Side-chain replacements in a minibinder against a STAS/SEC14 domain protein

The starting design is a 74-residue minibinder modelled against a STAS/SEC14 domain-containing protein from Propionibacteriaceae. All structures and binding effects described here are computed predictions, not measurements.

Target sequence: MSFHDLPQEWSALPLTDTTLAVDVVDLFLKDSDRRQNSALLLICDDEGHALQPVVIGDIDWYMTADERVGLFRLFEHLAVPGVVVAVSAGRPIEPEVADRWLQTARAELAKHHVQLFGFYSADLREVWEHRPAA

Starting binder sequence: EEEEIEEEEEYTSNNNGYRFILRPLKINGEWKVVLTVVEPVPSPKFYYFKIFFEKGKKPKVFLLDLDGKEVKQQ

Predicted starting complex, target first:
């Protein structure tokens, strides 16, 4: 999977398409970002088109629940319809840890009326989608 | 209680017809990033923000092009 497979007008296509979203996450989370433990908050319009990628580096994926909530305060002053979220590291993030971030993202984005279009993980080898755990 | 806001610093991108403004602000002794979306504008390029938070310090913010290269703000 690679951003090299992206069509030239990718920003006019909806990121609700998981195949497209994986390639777009791969574009905005470079290898160096993944080595730095970076999150991607990719702000989208109501049709899932990319509007504003935000990459946040040097995250401690094991931070407390209250600290995880803090990452989503970005949306306090922002009235946007939706977002694609990704978490990344140089090695695969443990499924239990990624799930904590997914559950925090779901809860906090809902508080701000922001739709979560998809949640992804990335390491130096691949990008993949996560679903909420049962 | 008086708000303490340090030197104004703004990072602006214009993607898909929307302008986003990112401002690191110190409010009541705590550094925050405030992101707002404002009026549509034409833009032929796609940019993104990269942010590093460190407790007690001003967040580091970069405006980057799709190649990950820093774009100078005016």
């Amino acid at each position: 999977m690679s951003f090299h497979d992206l069509p030239q007008e990718w920003s006019a296509l909806p990121l609700t398409d998981t195949t497209l979203a994986v390639d777009v996450v791969d574009l905005f989370l470079k290898d160096s970002d993944r080595r730095q433990n970076s999150a991607l908050l990719l702000i989208c319009d109501d049709e899932g088109h990319a509007l504003q990628p935000v990459v946040i580096g040097d995250i401690d994926w094991y931070m407390t629940a209250d600290e995880r909530v803090g990452l989503f305060r970005l949306f306090e002053h922002l009235a946007v319809p939706g977002v694609v979220v990704a978490v990344s590291a140089g090695r695969p993030i443990e499924p239990e840890v990624a799930d904590r971030w997914l559950q925090t993202a779901r809860a906090e984005l809902a508080k701000h009326h922001v739709q979560l279009f998809g949640f992804y993980s990335a390491d130096l080898r691949e990008v993949w989608e996560h679903r909420p755990a049962a | 209680e008086e708000e303490e806001i340090e030197e104004e610093e703004e990072y602006t991108s214009n993607n898909n017809g929307y302008r986003f403004i990112l401002r690191p602000l110190k409010i009541n002794g705590e550094w925050k990033v405030v992101l707002t979306v404002v009026e549509p504008v034409p833009s032929p390029k796609f940019y993104y923000f990269k942010i590093f938070f460190e407790k007690g310090k001003k967040p580091k913010v970069f405006l980057l092009d799709l190649d990950g290269k820093e774009v100078k703000q005016q």

The binder lays its fourth strand alongside a target strand, with backbone hydrogen bonds running from binder F49 and I51 to target P53, V55 and G57. Its first and second strands meet target L51 and Q52, its third lies against target L74, H77 and L78, and its loops reach target W10, S11 and F28. Each variant is compared with the parent sequence, meaning the best design so far, and every replacement is in the binder.

1. What does F46L do in the loop before the fourth strand? Predicted affinity is about the same, so the parent sequence stays. Phenylalanine rests against target W10, S11, F28, A50 and P53, whereas leucine reaches only W10 and F28, and binder N16 loses its hydrogen bond to the target S11 backbone. Covering the aromatic target residues may be the main job of this side chain.

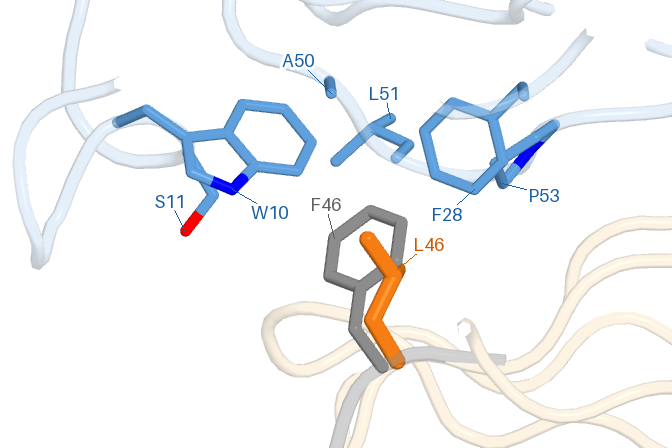
F46L, with the old side chain in gray, the new one in orange, and target W10, S11, F28, A50, L51 and P53 in blue. In every panel, a dashed line is a polar contact in that particular model; only those that persist from model to model count as bonds in the text.

2. How do F20L and F49I fare together? They are predicted to diminish binding greatly and are dropped. In the parent sequence, F20 on the second strand touches target I43, L51, Q52 and L78, while binder F49 lies against target Q52 and takes part in the strand pairing. The variant cannot be placed reliably on the target, so its contacts are unknown, and neither replacement can be blamed alone.

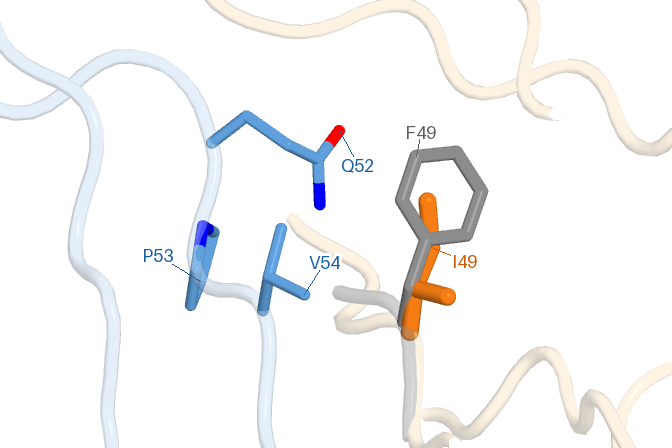
F49I beside target Q52, P53 and V54.

3. Does the loop replacement D67A make a difference? The predicted effect is neutral, and it is not kept. Aspartate only grazes target K30, as does alanine. Although an acid near a lysine can be attractive, this pair seems too loosely engaged to matter.

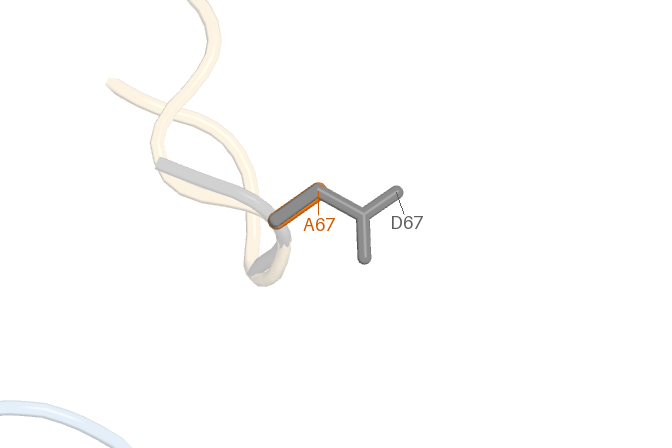
D67A, with no target residue near enough to draw.

4. What comes of pairing P24I with F49L? The variant is about level by the score, leaving the parent sequence in place. Binder position 24, on the second strand, makes no lasting target contact with either side chain. Leucine at 49 keeps the contact with target Q52 and the backbone bonds to target P53 and V55, while binder K50 loses its hydrogen bond to target Q36. A neutral pair does not show that each replacement is neutral.

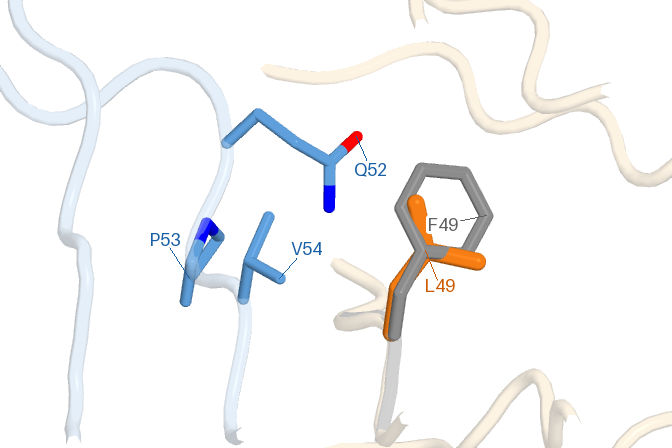
F49L with target Q52, P53 and V54.

5. What happens when F20N puts an amide on the second strand? Predicted affinity is higher, and this variant becomes the parent sequence. Asparagine gives up the ring's contacts with target I43, L51 and L78, but stays against target Q52 and now hydrogen-bonds to it. A glutamine enclosed by an interface needs partners for its amide, and supplying one probably outweighs the lost hydrophobic contact.

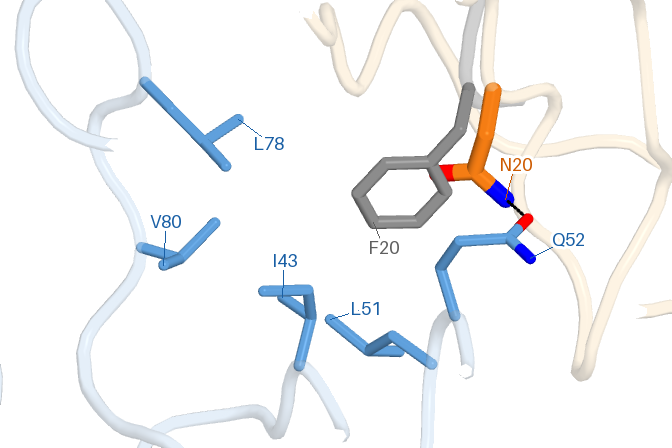
F20N among target I43, L51, Q52, L78 and V80.

6. How does E30L on the third strand affect the design? It is expected to hurt badly, so glutamate stays. Binder E30 forms a salt bridge with R73 on a target helix, which leucine cannot do. The variant yields no trustworthy arrangement of the complex, suggesting that the charge pair helps to position this strand.

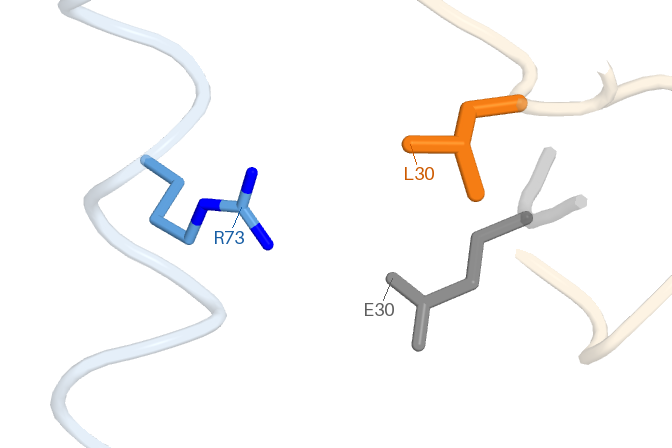
E30L next to target R73.

7. What is the effect of K50N on the fourth strand? Predicted affinity is far lower, and lysine is retained. Binder K50 makes a salt bridge with target D33, hydrogen-bonds to target Q36 and lies along target V55. With asparagine, the binder's placement becomes uncertain. A short, neutral side chain presumably lacks both the reach and the charge for this site.

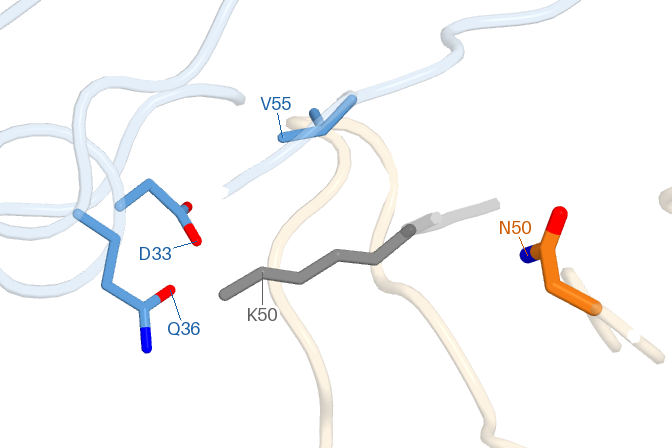
K50N laid onto the parent sequence's pose, with target D33, Q36 and V55.

8. Where does F46V leave the design? It is far inferior by the score and is discarded. In the current parent sequence, F46 touches target W10, S11, A50 and P53, but no dependable pose emerges for valine. Valine is shorter than leucine and branches next to the backbone, so it may fail to reach target W10. The tolerated leucine was, however, tried in an earlier parent sequence.

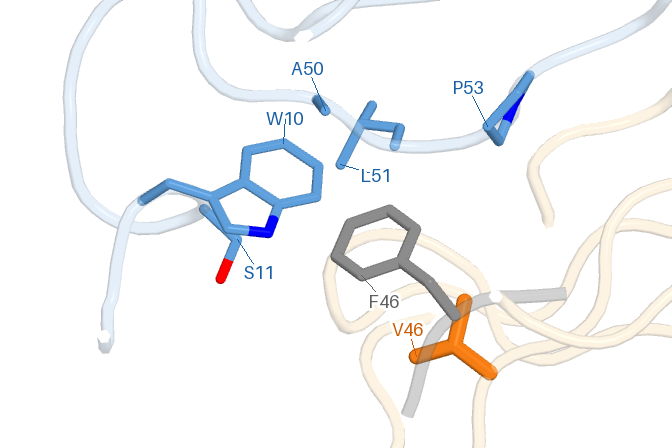
F46V overlaid on the parent sequence's pose near target W10, S11, A50, L51 and P53.

9. What about F46Y at the same position? The predicted effect is strongly negative, and F46 remains. Tyrosine adds only a hydroxyl to the ring that meets target W10, S11, A50 and P53, yet the complex can no longer be modelled with confidence. The hydroxyl may lack room or a bonding partner. Together, the variants here suggest a need for a nonpolar side chain of suitable length.

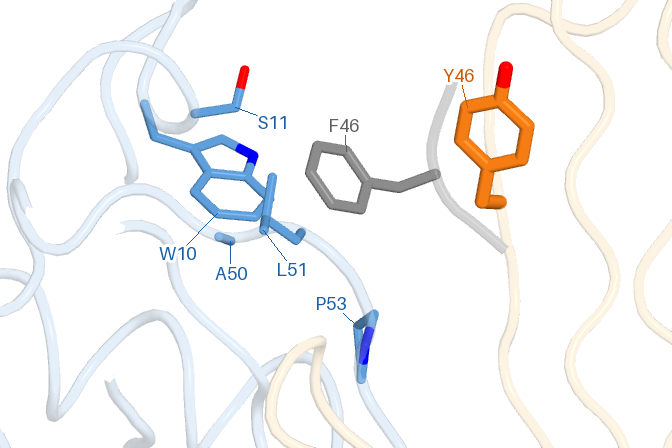
F46Y superimposed on the parent sequence's pose, with target W10, S11, A50, L51 and P53.

10. How does the loop after the first strand respond to N16F? The replacement is predicted to diminish binding sharply and is not adopted. Binder N16 hydrogen-bonds to the backbone of target A50, whereas the variant finds no convincing placement. A phenyl ring cannot make that bond and may also be too bulky so close to the target's main chain.

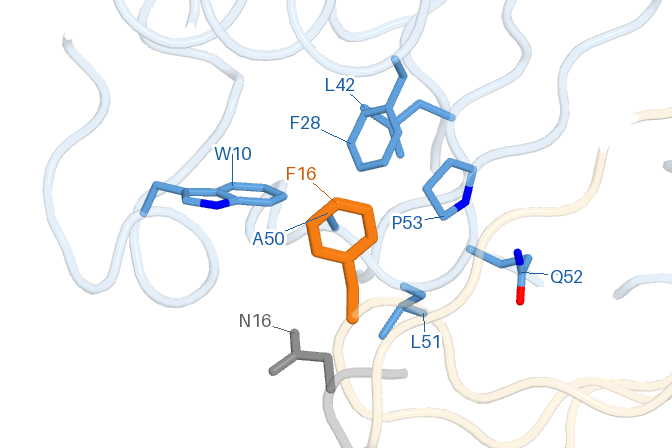
N16F laid onto the parent sequence's pose, among target residues including W10, F28, A50, L51 and Q52.

11. What does F49L do on its own? Predicted affinity is lower, so phenylalanine stays. Both side chains touch target Q52, and the backbone bonds to target P53 and V55 persist, so the contacts do not explain the drop. A flat ring may cover the glutamine better. The neutral result in variant 4 came with P24I and before F20N, so the surroundings may matter.

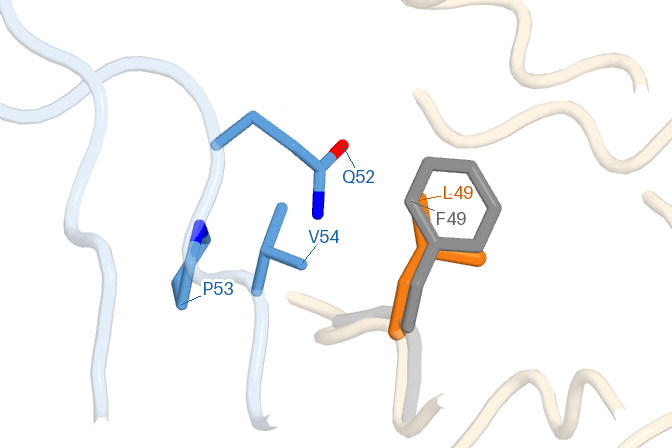
F49L facing target Q52, P53 and V54.

12. Does V37M on the third strand change anything? Predicted affinity hardly moves, and the parent sequence stands. Valine just brushes target L78 and V80, while the longer methionine settles against target I43, L51 and L78. Meanwhile, a hydrogen bond that the parent sequence makes from its Y47 backbone to target Q52 disappears. The gain and loss may cancel, or this hydrophobic patch may offer little reward.

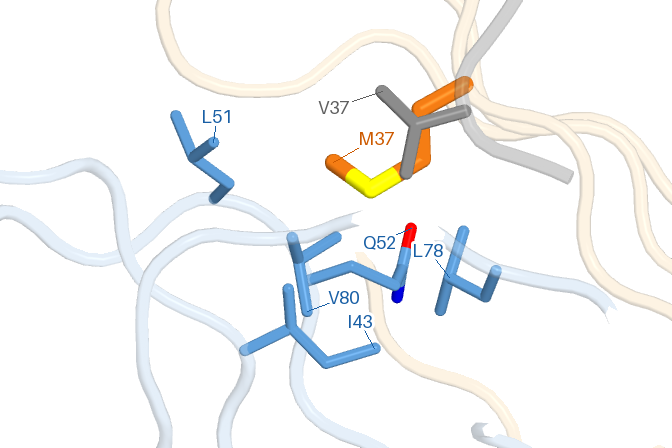
V37M with target I43, L51, Q52, L78 and V80.

13. How does nearby L35F compare? It is inferior by the score and is set aside. Leucine touches target Q52 and L78, and phenylalanine keeps both while adding target I43. The contacts alone do not account for the decline, though a rigid ring might crowd the polar groups around target Q52.

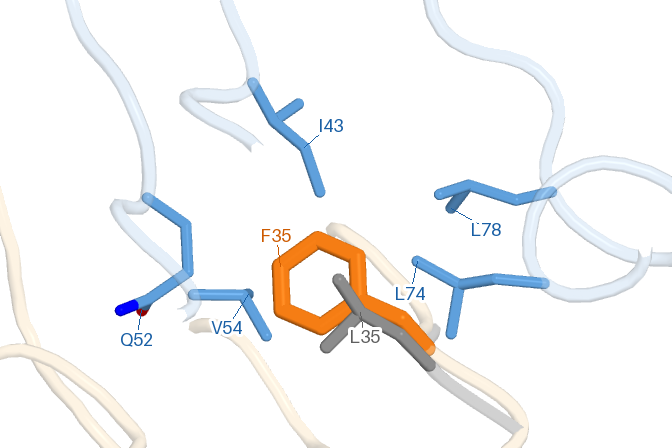
L35F among target I43, Q52, V54, L74 and L78.

14. What follows from F52E at the end of the fourth strand? It is expected to hurt severely and is not carried forward. The phenylalanine ring lies over target Q36, G57 and D58, while the glutamate variant has no reliable position on the target. Losing the broad ring and bringing a negative charge near target D58 are both plausible causes.

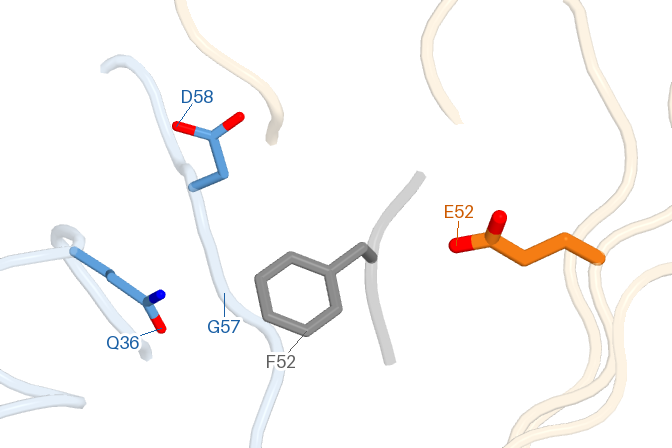
F52E overlaid on the parent sequence's pose beside target Q36, G57 and D58.

15. What do K32R and F53Y do in combination? They are predicted to boost binding, and both enter the parent sequence. On the third strand, arginine, like lysine, lies against target R73 despite their shared positive charge, but it adds a salt bridge to target E76. Tyrosine at loop position 53 keeps the contact with target I56, and the bond from the binder Y47 backbone to target Q52 is lost. The new salt bridge is a tempting explanation, but neither replacement is tested alone.

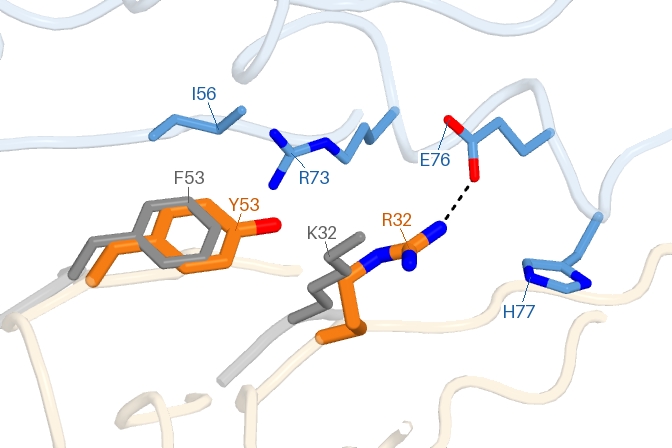
K32R and F53Y with target I56, R73, E76 and H77.

16. How does P24I behave by itself? The predicted effect is negative, so proline is kept. Neither residue holds a steady contact with the target, and the interface offers no direct explanation. Proline restricts the backbone and may help shape the second strand, although any such role did not show when this replacement accompanied F49L in the starting design.

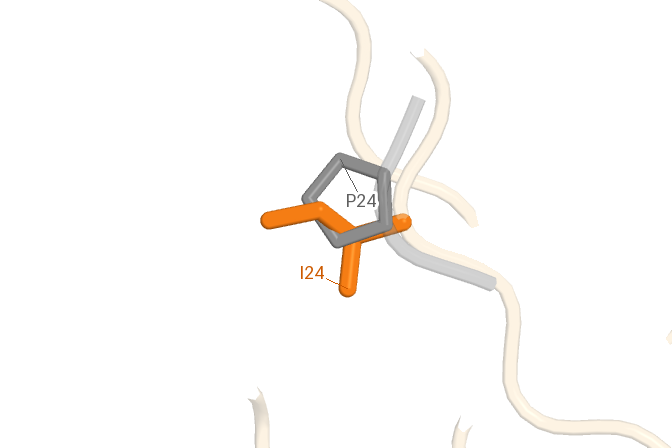
P24I, with no target residue within drawing distance.

17. What does F49Y bring to the paired strand? Predicted affinity is much lower, and the variant is dropped. Tyrosine preserves the contact with target Q52 and the backbone bonds to target P53 and V55, and binder Y47 even regains its backbone bond to target Q52. Nothing in these contacts explains so large a loss. One possibility is that the hydroxyl is shielded from water without finding a partner.

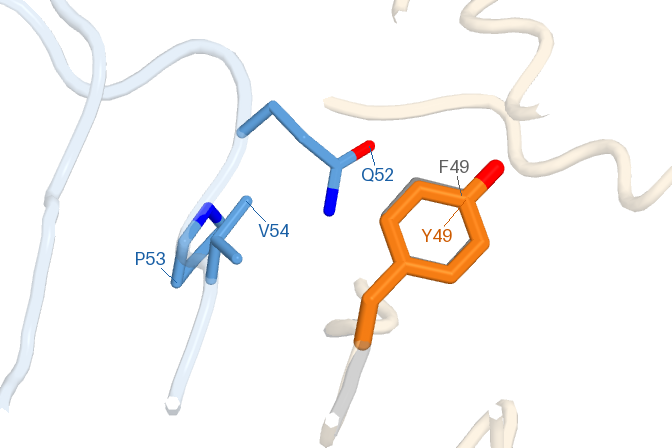
F49Y alongside target Q52, P53 and V54.

18. How do L35H and F52Y perform as a pair? They are far inferior by the score, and neither is kept. Leucine at 35 touches only target L78 in this parent sequence, while histidine also reaches target Q52 and L74. Tyrosine at 52 stays over target Q36, G57 and D58 and adds a hydrogen bond to that glutamine. Binder Y47 regains its backbone bond to target Q52, and binder N16 stops resting on target S11. Placing polar histidine among leucines may be costly, but the two replacements cannot be separated.

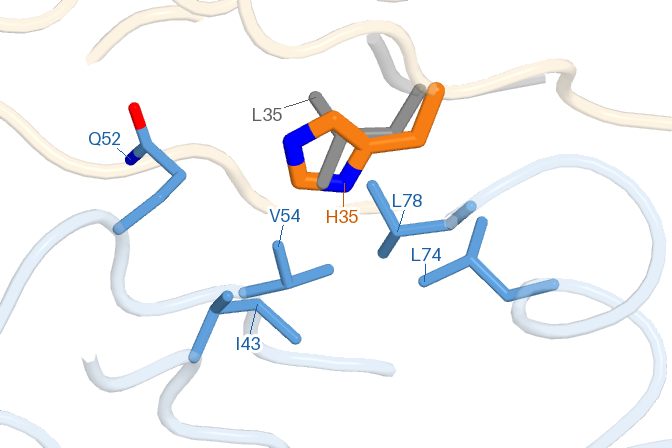
L35H near target I43, Q52, V54, L74 and L78.

19. What happens when S13A removes a hydroxyl from the first strand? It is expected to help, and the parent sequence takes it up. Serine hydrogen-bonds to target Q52, which alanine scarcely reaches. However, binder N20 gains a hydrogen bond to the target L51 backbone, and the binder Y47 backbone bonds to target Q52 again. Removing one partner of the glutamine may let the surrounding polar groups arrange themselves better.

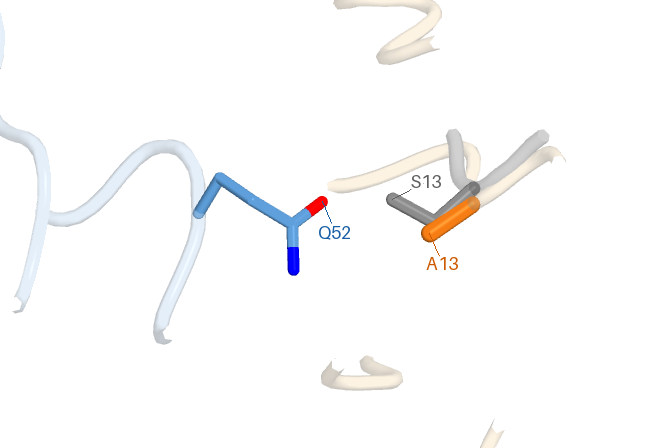
S13A beside target Q52.

The best design overall carries S13A, F20N, K32R and F53Y. Its predicted affinity is far higher than that of the starting design, and its interface is modelled with confidence.

Final binder sequence: EEEEIEEEEEYTANNNGYRNILRPLKINGEWRVVLTVVEPVPSPKFYYFKIFYEKGKKPKVFLLDLDGKEVKQQ

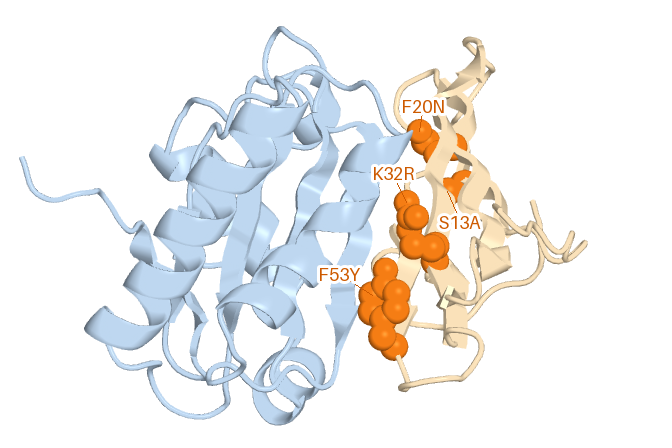
The final complex, with the target in pale blue, the binder in pale orange and the side chains that differ from the start as orange spheres.

The predictions favor a binder that pairs its fourth strand with target P53 to G57, through the backbone of binder F49 and I51. Along this stretch, they favor phenylalanine at 49 against target Q52, a long positive side chain at 50 for target D33 and Q36, and phenylalanine over an acid at 52, near target D58. Binder position 46 appears to need a sizeable nonpolar group for target W10 and F28. Binder Y18, V34, Y48 and L66 add hydrophobic contact, although no variant tests them.

Around target A50, L51 and Q52, the predictions favor well-placed amides: asparagine at binder positions 16 and 20, alongside the untested N15, with a small alanine at 13. Facing the target helix, they favor glutamate at 30 for target R73 and leucine at 35 near target L78. Arginine at 32, reaching target E76, and tyrosine at 53, on target I56, are supported only as a pair.

The predictions argue against tyrosine at binder position 46 or 49, valine at 46, leucine alone at 49, a bulky ring at 16 or 35, removing the charge at 30 or 50, and exchanging only the proline at 24 for isoleucine. Extra contacts are no guarantee of higher predicted affinity against this target, which seems to reward matched charges, compatible hydrogen bonds and closely fitted nonpolar side chains.